Side-chain substitutions in a nanobody designed against a JAB domain protein

The target, a JAB domain-containing protein from Alphaproteobacteria, has the sequence: MQPLIDLYLEGHTVERCGFIFRDGSIVEIDNVHSEPERGFRMDPKQILEHVDNPDLVGTWHTHPGGDPNLSQEDYAGFLSWPHLEHHIVGELRGTPTVESFVIDNGLVLKK

The starting binder is a nanobody with the sequence: QVQLQESGGGLVQPGGSLRLSCAASGSLSNLLYLGWYRQDPGKGRELVALIFRKGTIVYAGSVKGRFTISRDNAKNTVYLEMSSLKPEDTAVYYCNAELLSDEVGPQPFWGQGTQVTVSS

Modelled complex:
């Protein structure tokens, strides 16, 4: 997940988000959340550009200055993408860290 | 708002077949996907199959090759053709629609569920 770490290290104050593809490439989607420092909502038009791509394998988003732990809002959002892996990039004791999650039997589980 | 009504569930012997139907009413203009989930009592809902707005299909590994999802746009109906049924397929099957909301992102809509029981 080095591309996500590299993106995180660019520095930012708002959550960033997007998709990841089978070849490891990432696409950033505009965060259109009303409070983007505290959450994310991917732009619906940009979602529709990618959602039918069979090489789409995951989502990602960042927690700027925060840990990569699953929030309640993240939990609910991940359930809408049950076939994808979900990646959160944050900091554990100051170190950029990616945590990954999957959906199994309606539960969001750390990979 | 979208309303979903399942039908076609029932009791079937192992190795048998069933066809589930889900009639959708309301607007599907911002559709991400239609699909089927299933649930045992006391457990979360397990993905079975999804069909995306442009026709891309995803199956859970446990049903791949045995189940077929399809959609009839003229009737606003999604189908799940189930064959080679096993006792492990016993569950309540829920029709699901996911639509994009401009305000909150993807939102799920659920039917009431239809029971499928596979037993000798």
């Amino acid at each position: 997940m080095q591309p996500l770490i590299d993106l995180y290290l660019e520095g930012h104050t708002v959550e960033r988000c997007g998709f990841i593809f089978r070849d490891g490439s990432i696409v950033e989607i505009d965060n259109v959340h009303s409070e983007p420092e505290r959450g994310f909502r991917m732009d619906p038009k940009q979602i529709l550009e990618h959602v039918d791509n069979p090489d789409l394998v995951g989502t990602w988003h960042t927690h700027p200055g925060g840990d990569p732990n699953l929030s309640q809002e993240d939990y609910a959002g991940f359930l809408s993408w049950p076939h994808l892996e979900h990646h959160i990039v944050g900091e554990l004791r100051g170190t950029p860290t990616v945590e990954s999650f999957v959906i199994d039997n309606g539960l969001v589980l750390k990979k | 708002q979208v309303q979903l009504q399942e039908s076609g569930g029932g009791l079937v012997q192992p190795g048998g077949s069933l066809r589930l139907s889900c009639a959708a009413s309301g607007s599907l203009s911002n559709l991400l996907y239609l699909g089927w989930y299933r649930q045992d009592p006391g457990k979360g809902r397990e993905l079975v199959a999804l069909i995306f707005r442009k026709g891309t299909i995803v199956y859970a590994g446990s049903v791949k090759g045995r189940f077929t999802i399809s959609r009839d746009n003229a009737k606003n109906t999604v189908y799940l053709e189930m064959s080679s049924l096993k006792p492990e397929d016993t569950a309540v099957y829920y029709c699901n629609a996911e639509l994009l909301s401009d305000e909150v992102g993807p939102q799920p809509f659920w039917g009431q569920g239809t029971q499928v029981t596979v037993s000798s």

The site on the target combines helical residues (Pro44, Ile47, Leu48, Leu79, Ser80) with loop residues (Arg41, Val51, Asp52, Trp81, Pro82, His83, Asn105, Gly106). Numbering runs sequentially along each chain, without an antibody scheme. All structures and binding effects here are computed, and none is measured. Every substitution is in the binder, and each mutant is built on and compared with the baseline, the best design up to that point.

The first mutant, Phe52→His, changes a CDR2 ring that rests against target Val51 and His83. Under this substitution, predicted affinity falls sharply. No reliable pose emerges, perhaps because the more polar imidazole is a poor partner for the valine.

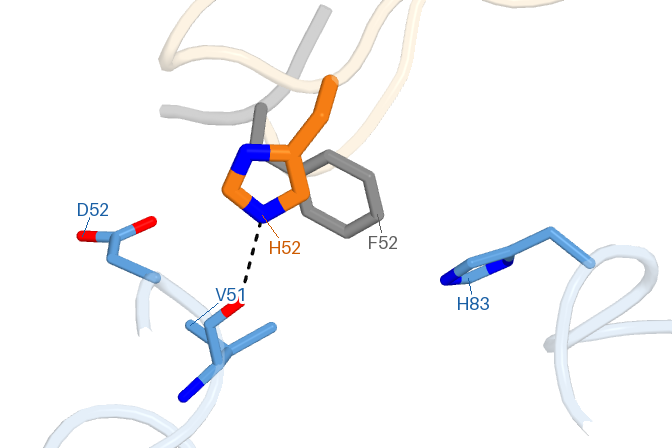
Phe52→His, with the old side chain in gray, the new one in orange, and target Val51, Asp52 and His83 in blue. Dashes in these pictures mark polar contacts in a single prediction; the description keeps to bonds found in a majority of the models.

Leu32→Glu and Leu100→Ala together replace a CDR1 leucine touching target Val51 and Trp81 and a CDR3 leucine touching target Pro44, Ile47 and Leu48. Computed affinity turns out far lower. The complex cannot be modelled with confidence. Either a charge on this nonpolar surface or the loss of bulk could be responsible.

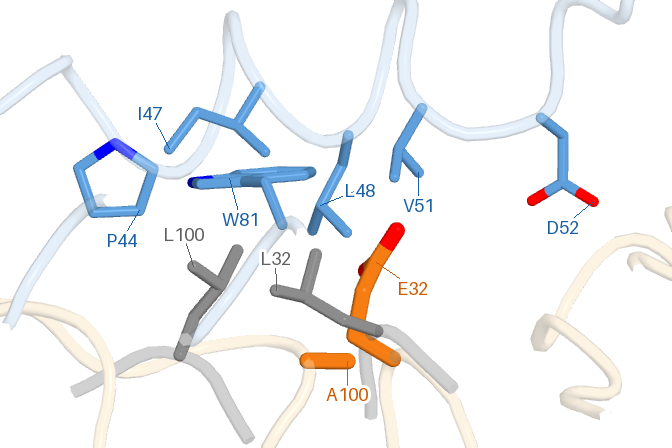
Leu32→Glu and Leu100→Ala overlaid on the baseline pose, with target Pro44, Ile47, Leu48, Val51 and Trp81.

Leu31→Met alters a CDR1 residue that only grazes target Leu48. This mutant brings no predicted gain or loss. Methionine makes no lasting contact, consistent with a peripheral position.

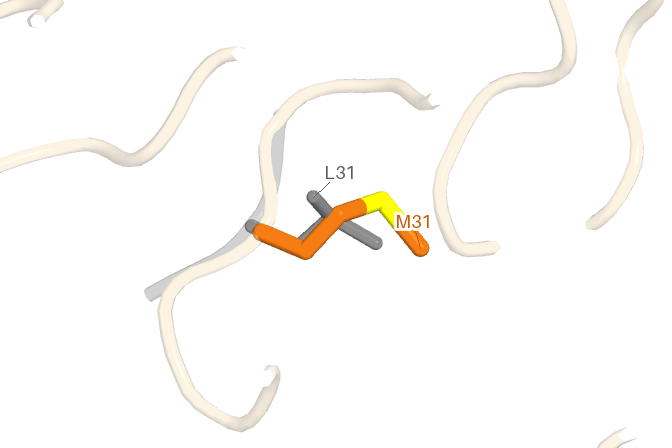
Leu31→Met, with no target residue near enough to draw.

In CDR2, Lys54→Leu replaces a residue that lies against target Asp52 and hydrogen-bonds to it through the main chain. Modelled affinity goes up, and the mutant becomes the baseline. Leucine keeps both interactions, so the contacts alone do not explain the gain, but a positive charge appears unnecessary beside this aspartate.

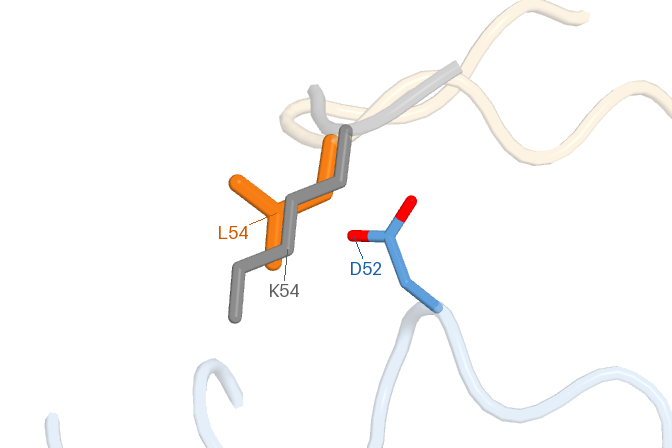
Lys54→Leu beside target Asp52.

Leu50→Phe enlarges a CDR2 side chain that sits on target Pro82. Affinity following this substitution is predicted to be much lower. No dependable pose is found, and the rigid ring may be too large for the space.

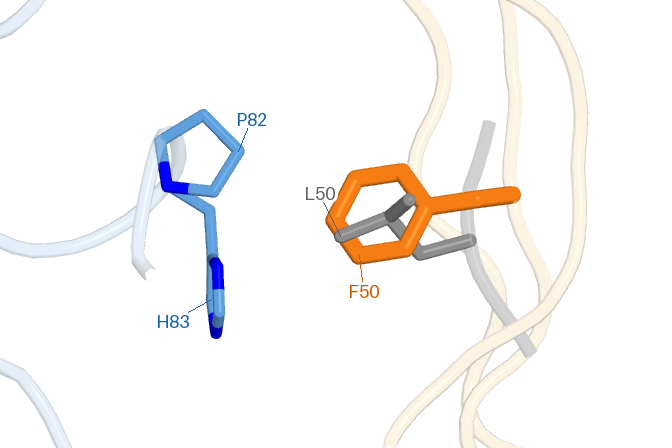
Leu50→Phe near target Pro82 and His83.

Gln107→Glu adds a charge at a CDR3 position with no persistent target contact. The mutant is expected to bind about as well as the baseline. Glutamate also stays clear of the target, and binder Glu103 loses its main-chain bond to target Arg41 at no evident cost.

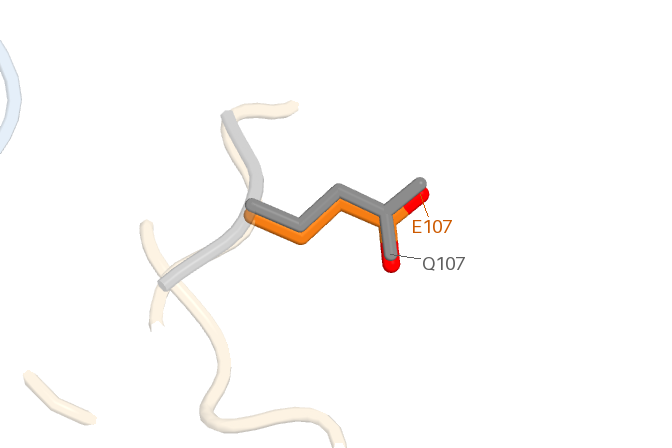
Gln107→Glu, with no target residue within drawing range.

Gly55→Arg adds a side chain where the CDR2 backbone hydrogen-bonds to target Asp52. Under this substitution, computed affinity goes down. The bond survives, but arginine forms no salt bridge. The turn may need conformations that glycine adopts most easily.

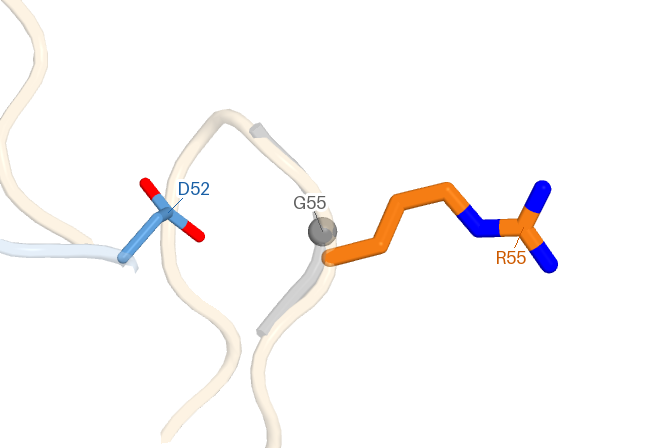
Gly55→Arg beside target Asp52.

Glu98→Leu replaces a CDR3 residue that touches and hydrogen-bonds to target Ser80. Predicted affinity turns out higher, and this mutant is the new baseline. Leucine gives up the hydrogen bond but packs against both Ser80 and Trp81 of the target, while binder Pro106 leaves Ser80. Covering the indole with a hydrocarbon is probably more favorable than partly burying a carboxylate.

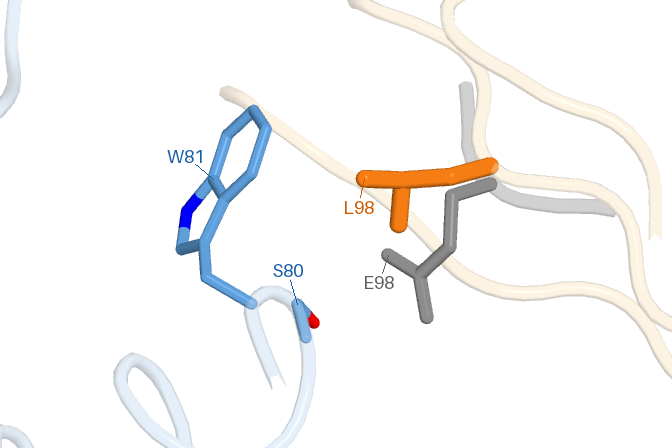
Glu98→Leu with target Ser80 and Trp81.

Leu32→Ile and Leu100→Val return to the leucines facing target Val51 and Trp81, and target Pro44, Ile47 and Leu48, respectively. The double mutant is predicted to bind better, and both substitutions enter the baseline. Ile32 adds target Ile47 to its partners, while Val100 keeps only Pro44 and Leu48. Binder Pro106 also reaches target Ile47, and binder Arg53 meets target Val51. The β-branched pair may fit this hydrophobic patch more closely, although neither can be credited separately.

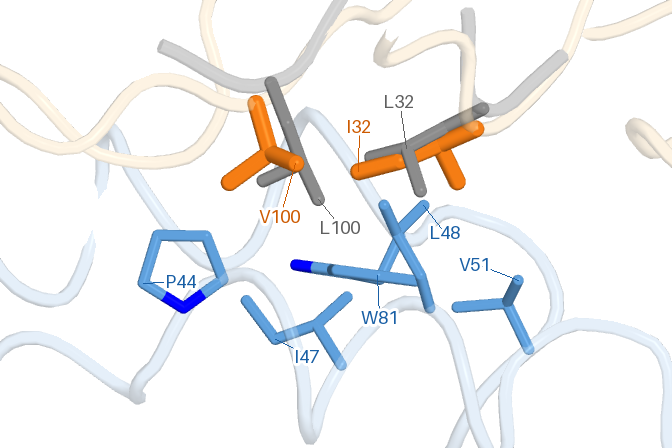
Leu32→Ile and Leu100→Val with target Pro44, Ile47, Leu48, Val51 and Trp81.

Leu54→Ala shortens the side chain lying against target Asp52. Modelled affinity goes down. Alanine retains both the main-chain bond and the contact, but presumably covers less surface.

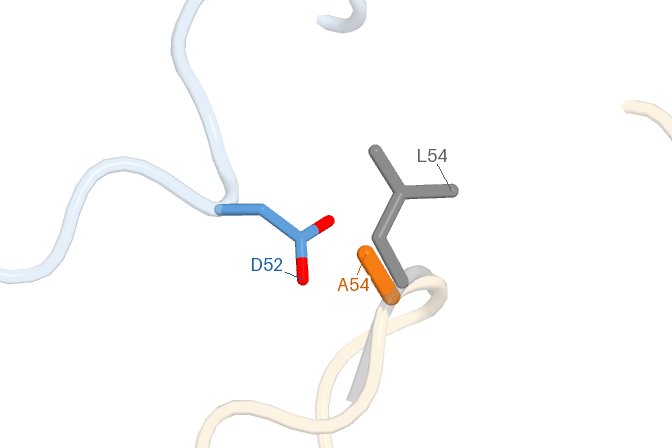
Leu54→Ala beside target Asp52.

Pro108→Arg changes a CDR3 residue in marginal contact with target Ser80. Computed affinity turns out far lower. Arginine hydrogen-bonds to the backbone of target Leu79 and touches Leu79 and Ser80, yet binder Glu103 loses its bond to target Arg41 and binder Pro106 leaves target Ile47. The proline may hold the loop in a shape worth more than the added contacts.

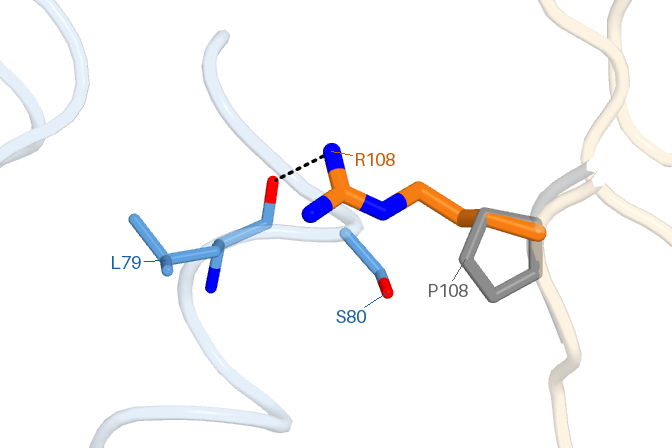
Pro108→Arg with target Leu79 and Ser80.

Val104→Ile extends a CDR3 side chain that just brushes target Arg41. The mutant is predicted to be neither better nor worse. Isoleucine is equally detached, so its extra carbon probably buries little.

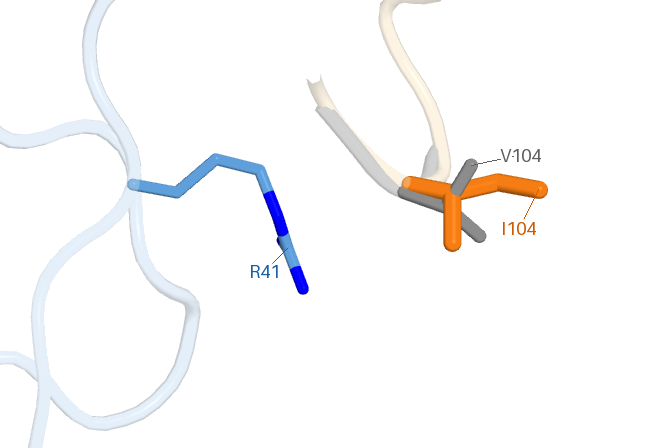
Val104→Ile near target Arg41.

Tyr33→Pro and Leu98→Ser replace a CDR1 residue that hydrogen-bonds to the backbone of target Ser80 and the leucine covering target Ser80 and Trp81. Under this pair, predicted affinity drops steeply. No trustworthy pose remains. Proline cannot donate a hydrogen bond and serine offers little nonpolar surface, but their effects cannot be separated.

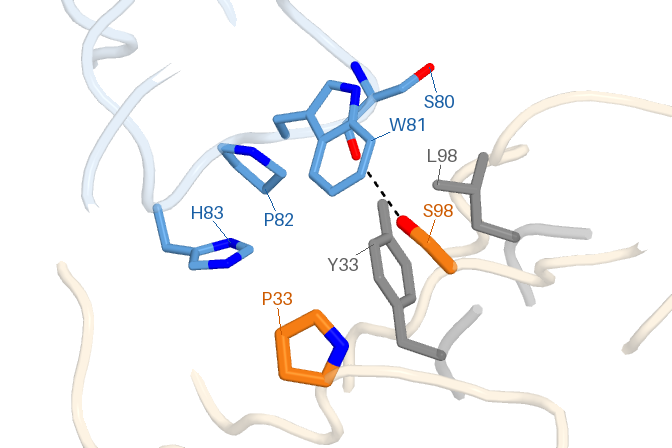
Tyr33→Pro and Leu98→Ser with target Ser80, Trp81, Pro82 and His83.

Phe52→His is next made on the current baseline, where phenylalanine still contacts target Val51 and His83. Modelled affinity again turns out much lower. This time a pose forms, with histidine hydrogen-bonded to target Asp52 and the Val51 backbone, and binder Arg53 in a salt bridge with Asp52. Binder Tyr33 shifts from target Ser80 to His83, and binder Ile32 loses target Ile47 and Trp81. The new polar bonds seem a poor exchange for nonpolar packing.

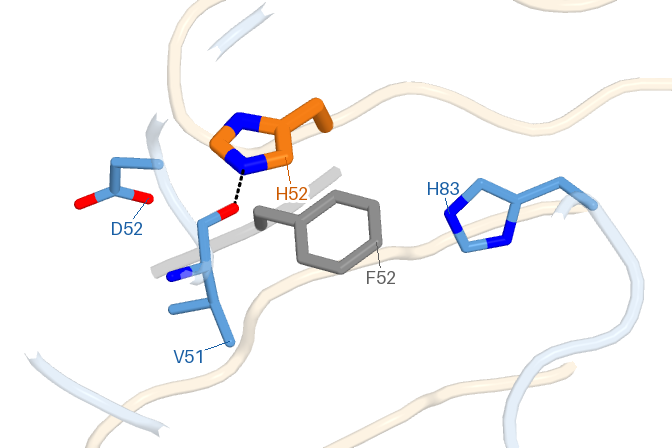
Phe52→His with target Val51, Asp52 and His83.

Leu31→Phe and Pro108→Leu alter two residues that lightly touch target Leu48 and Ser80, respectively. This mutant is expected to bind worse. Phe31 stays marginal and Leu108 settles on Ser80, while binder Tyr37 loses target Pro82 and binder Arg53 loses target Val51. Removing the proline is a plausible cause, as with Pro108→Arg, though the phenylalanine may contribute.

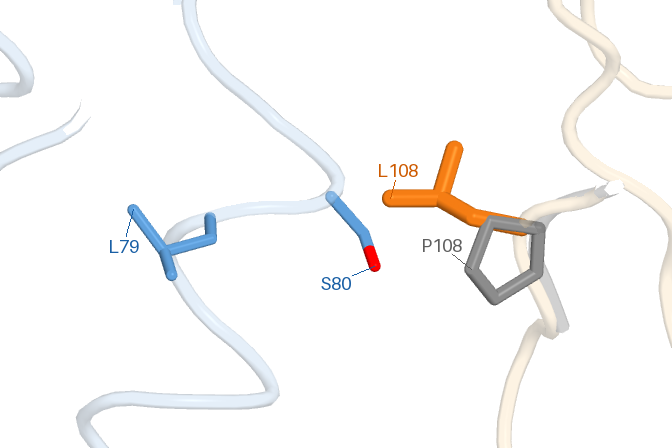
Pro108→Leu with target Leu79 and Ser80.

Glu103→Arg reverses the charge of a CDR3 residue whose main chain bonds to target Arg41. Predicted affinity holds about steady. The new arginine hardly reaches the target, but the backbones of binder Ser101 and Asp102 take over the bonding to Arg41, and binder Val100 regains target Ile47. The loop seems able to hold Arg41 in several ways.

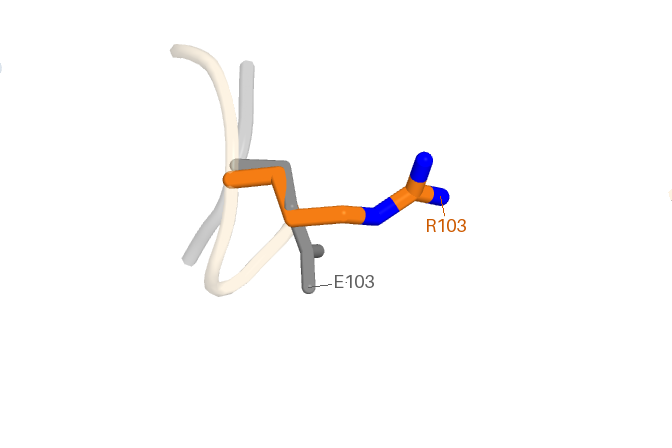
Glu103→Arg, with no target residue close enough to show.

Leu54→Gly removes the side chain next to target Asp52 altogether. Computed affinity turns out lower. The main-chain bond persists, but positions 54 and 56 of the binder no longer pack against Asp52, and binder Arg53 leaves target Val51. Leucine may help to seat the whole turn.

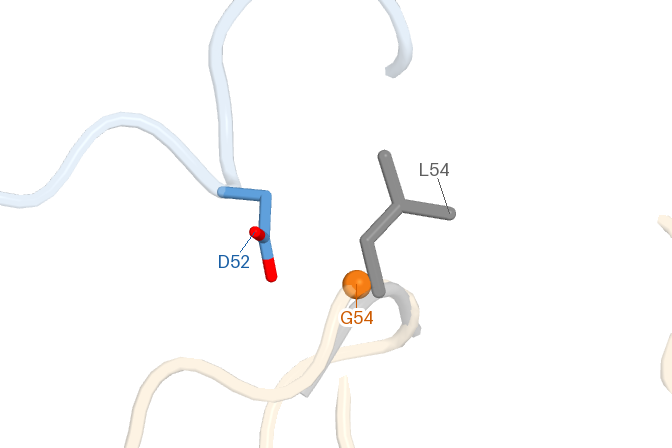
Leu54→Gly beside target Asp52.

Phe52→Thr puts a small polar residue in place of the ring on target Val51 and His83. The mutant is predicted to bind worse. Threonine hydrogen-bonds to target Asp52 and binder Arg53 forms a salt bridge with it, but binder Gly55 and Thr56 lose their main-chain bonds to that aspartate. As with histidine, a polar group appears to redirect the loop toward Asp52 at the expense of the original packing.

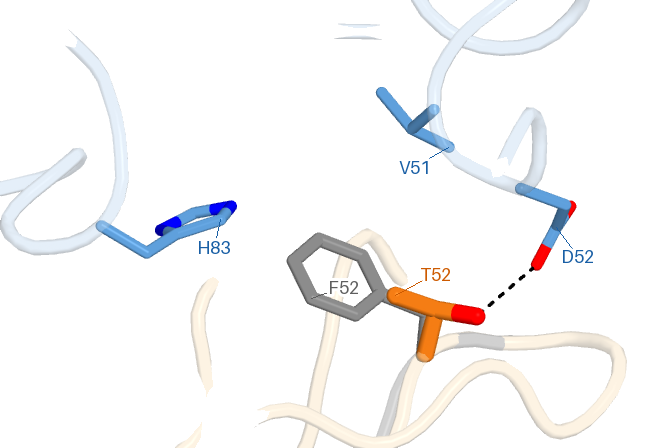
Phe52→Thr with target Val51, Asp52 and His83.

Leu31→Asp and Leu54→Tyr change the residue skimming target Leu48 and the one resting on target Asp52. Under these substitutions, modelled affinity goes down. Asp31 remains peripheral and Tyr54 keeps the leucine's interactions. Binder Arg53 loses target Val51, and the bonding to target Arg41 passes from binder Glu103 to Ser101 and Asp102. These shifts do not reveal which substitution is responsible.

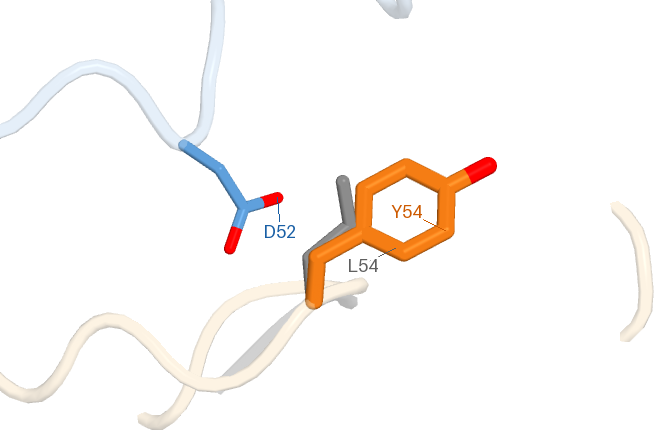
Leu54→Tyr beside target Asp52.

The best design overall carries Leu32→Ile, Lys54→Leu, Glu98→Leu and Leu100→Val. It has a confidently modelled interface and is predicted to bind far better than the starting nanobody. Its sequence is: QVQLQESGGGLVQPGGSLRLSCAASGSLSNLIYLGWYRQDPGKGRELVALIFRLGTIVYAGSVKGRFTISRDNAKNTVYLEMSSLKPEDTAVYYCNALLVSDEVGPQPFWGQGTQVTVSS

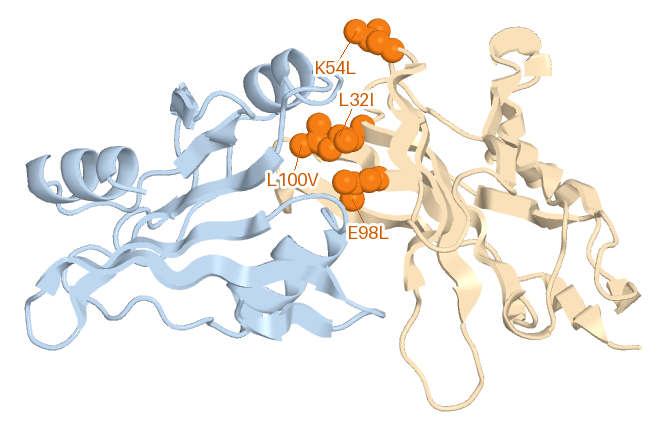
The final complex, with the target in pale blue, the binder in pale orange and the substituted side chains as orange spheres.

The predictions favor a binder that covers the target's nonpolar surface with side chains of well-matched size. Binder Ile32 and Val100 together suit target Pro44, Ile47, Leu48, Val51 and Trp81, while Leu98 suits target Ser80 and Trp81, and Phe52 suits target Val51 and His83. Target Asp52 is best met by the main chain of binder residues 54 to 56, with a medium-sized aliphatic residue at 54, glycine at 55 and threonine at 56. The favored design also retains binder Tyr33 bonded to the target Ser80 backbone, framework Tyr37 and Leu47 on target Pro82, and a backbone bond from framework Arg45 to target Gly106.

The same predictions argue against polar residues at binder position 52, phenylalanine at 50, very small residues at 54 and replacement of Pro108. Paired substitutions that add polarity or remove bulk at 32 and 100, or at 33 and 98, are also disfavored. Positions 31, 103, 104 and 107 tolerate the single substitutions tried, without benefit. In these models, an added hydrogen bond or salt bridge does not repay the loss of existing packing.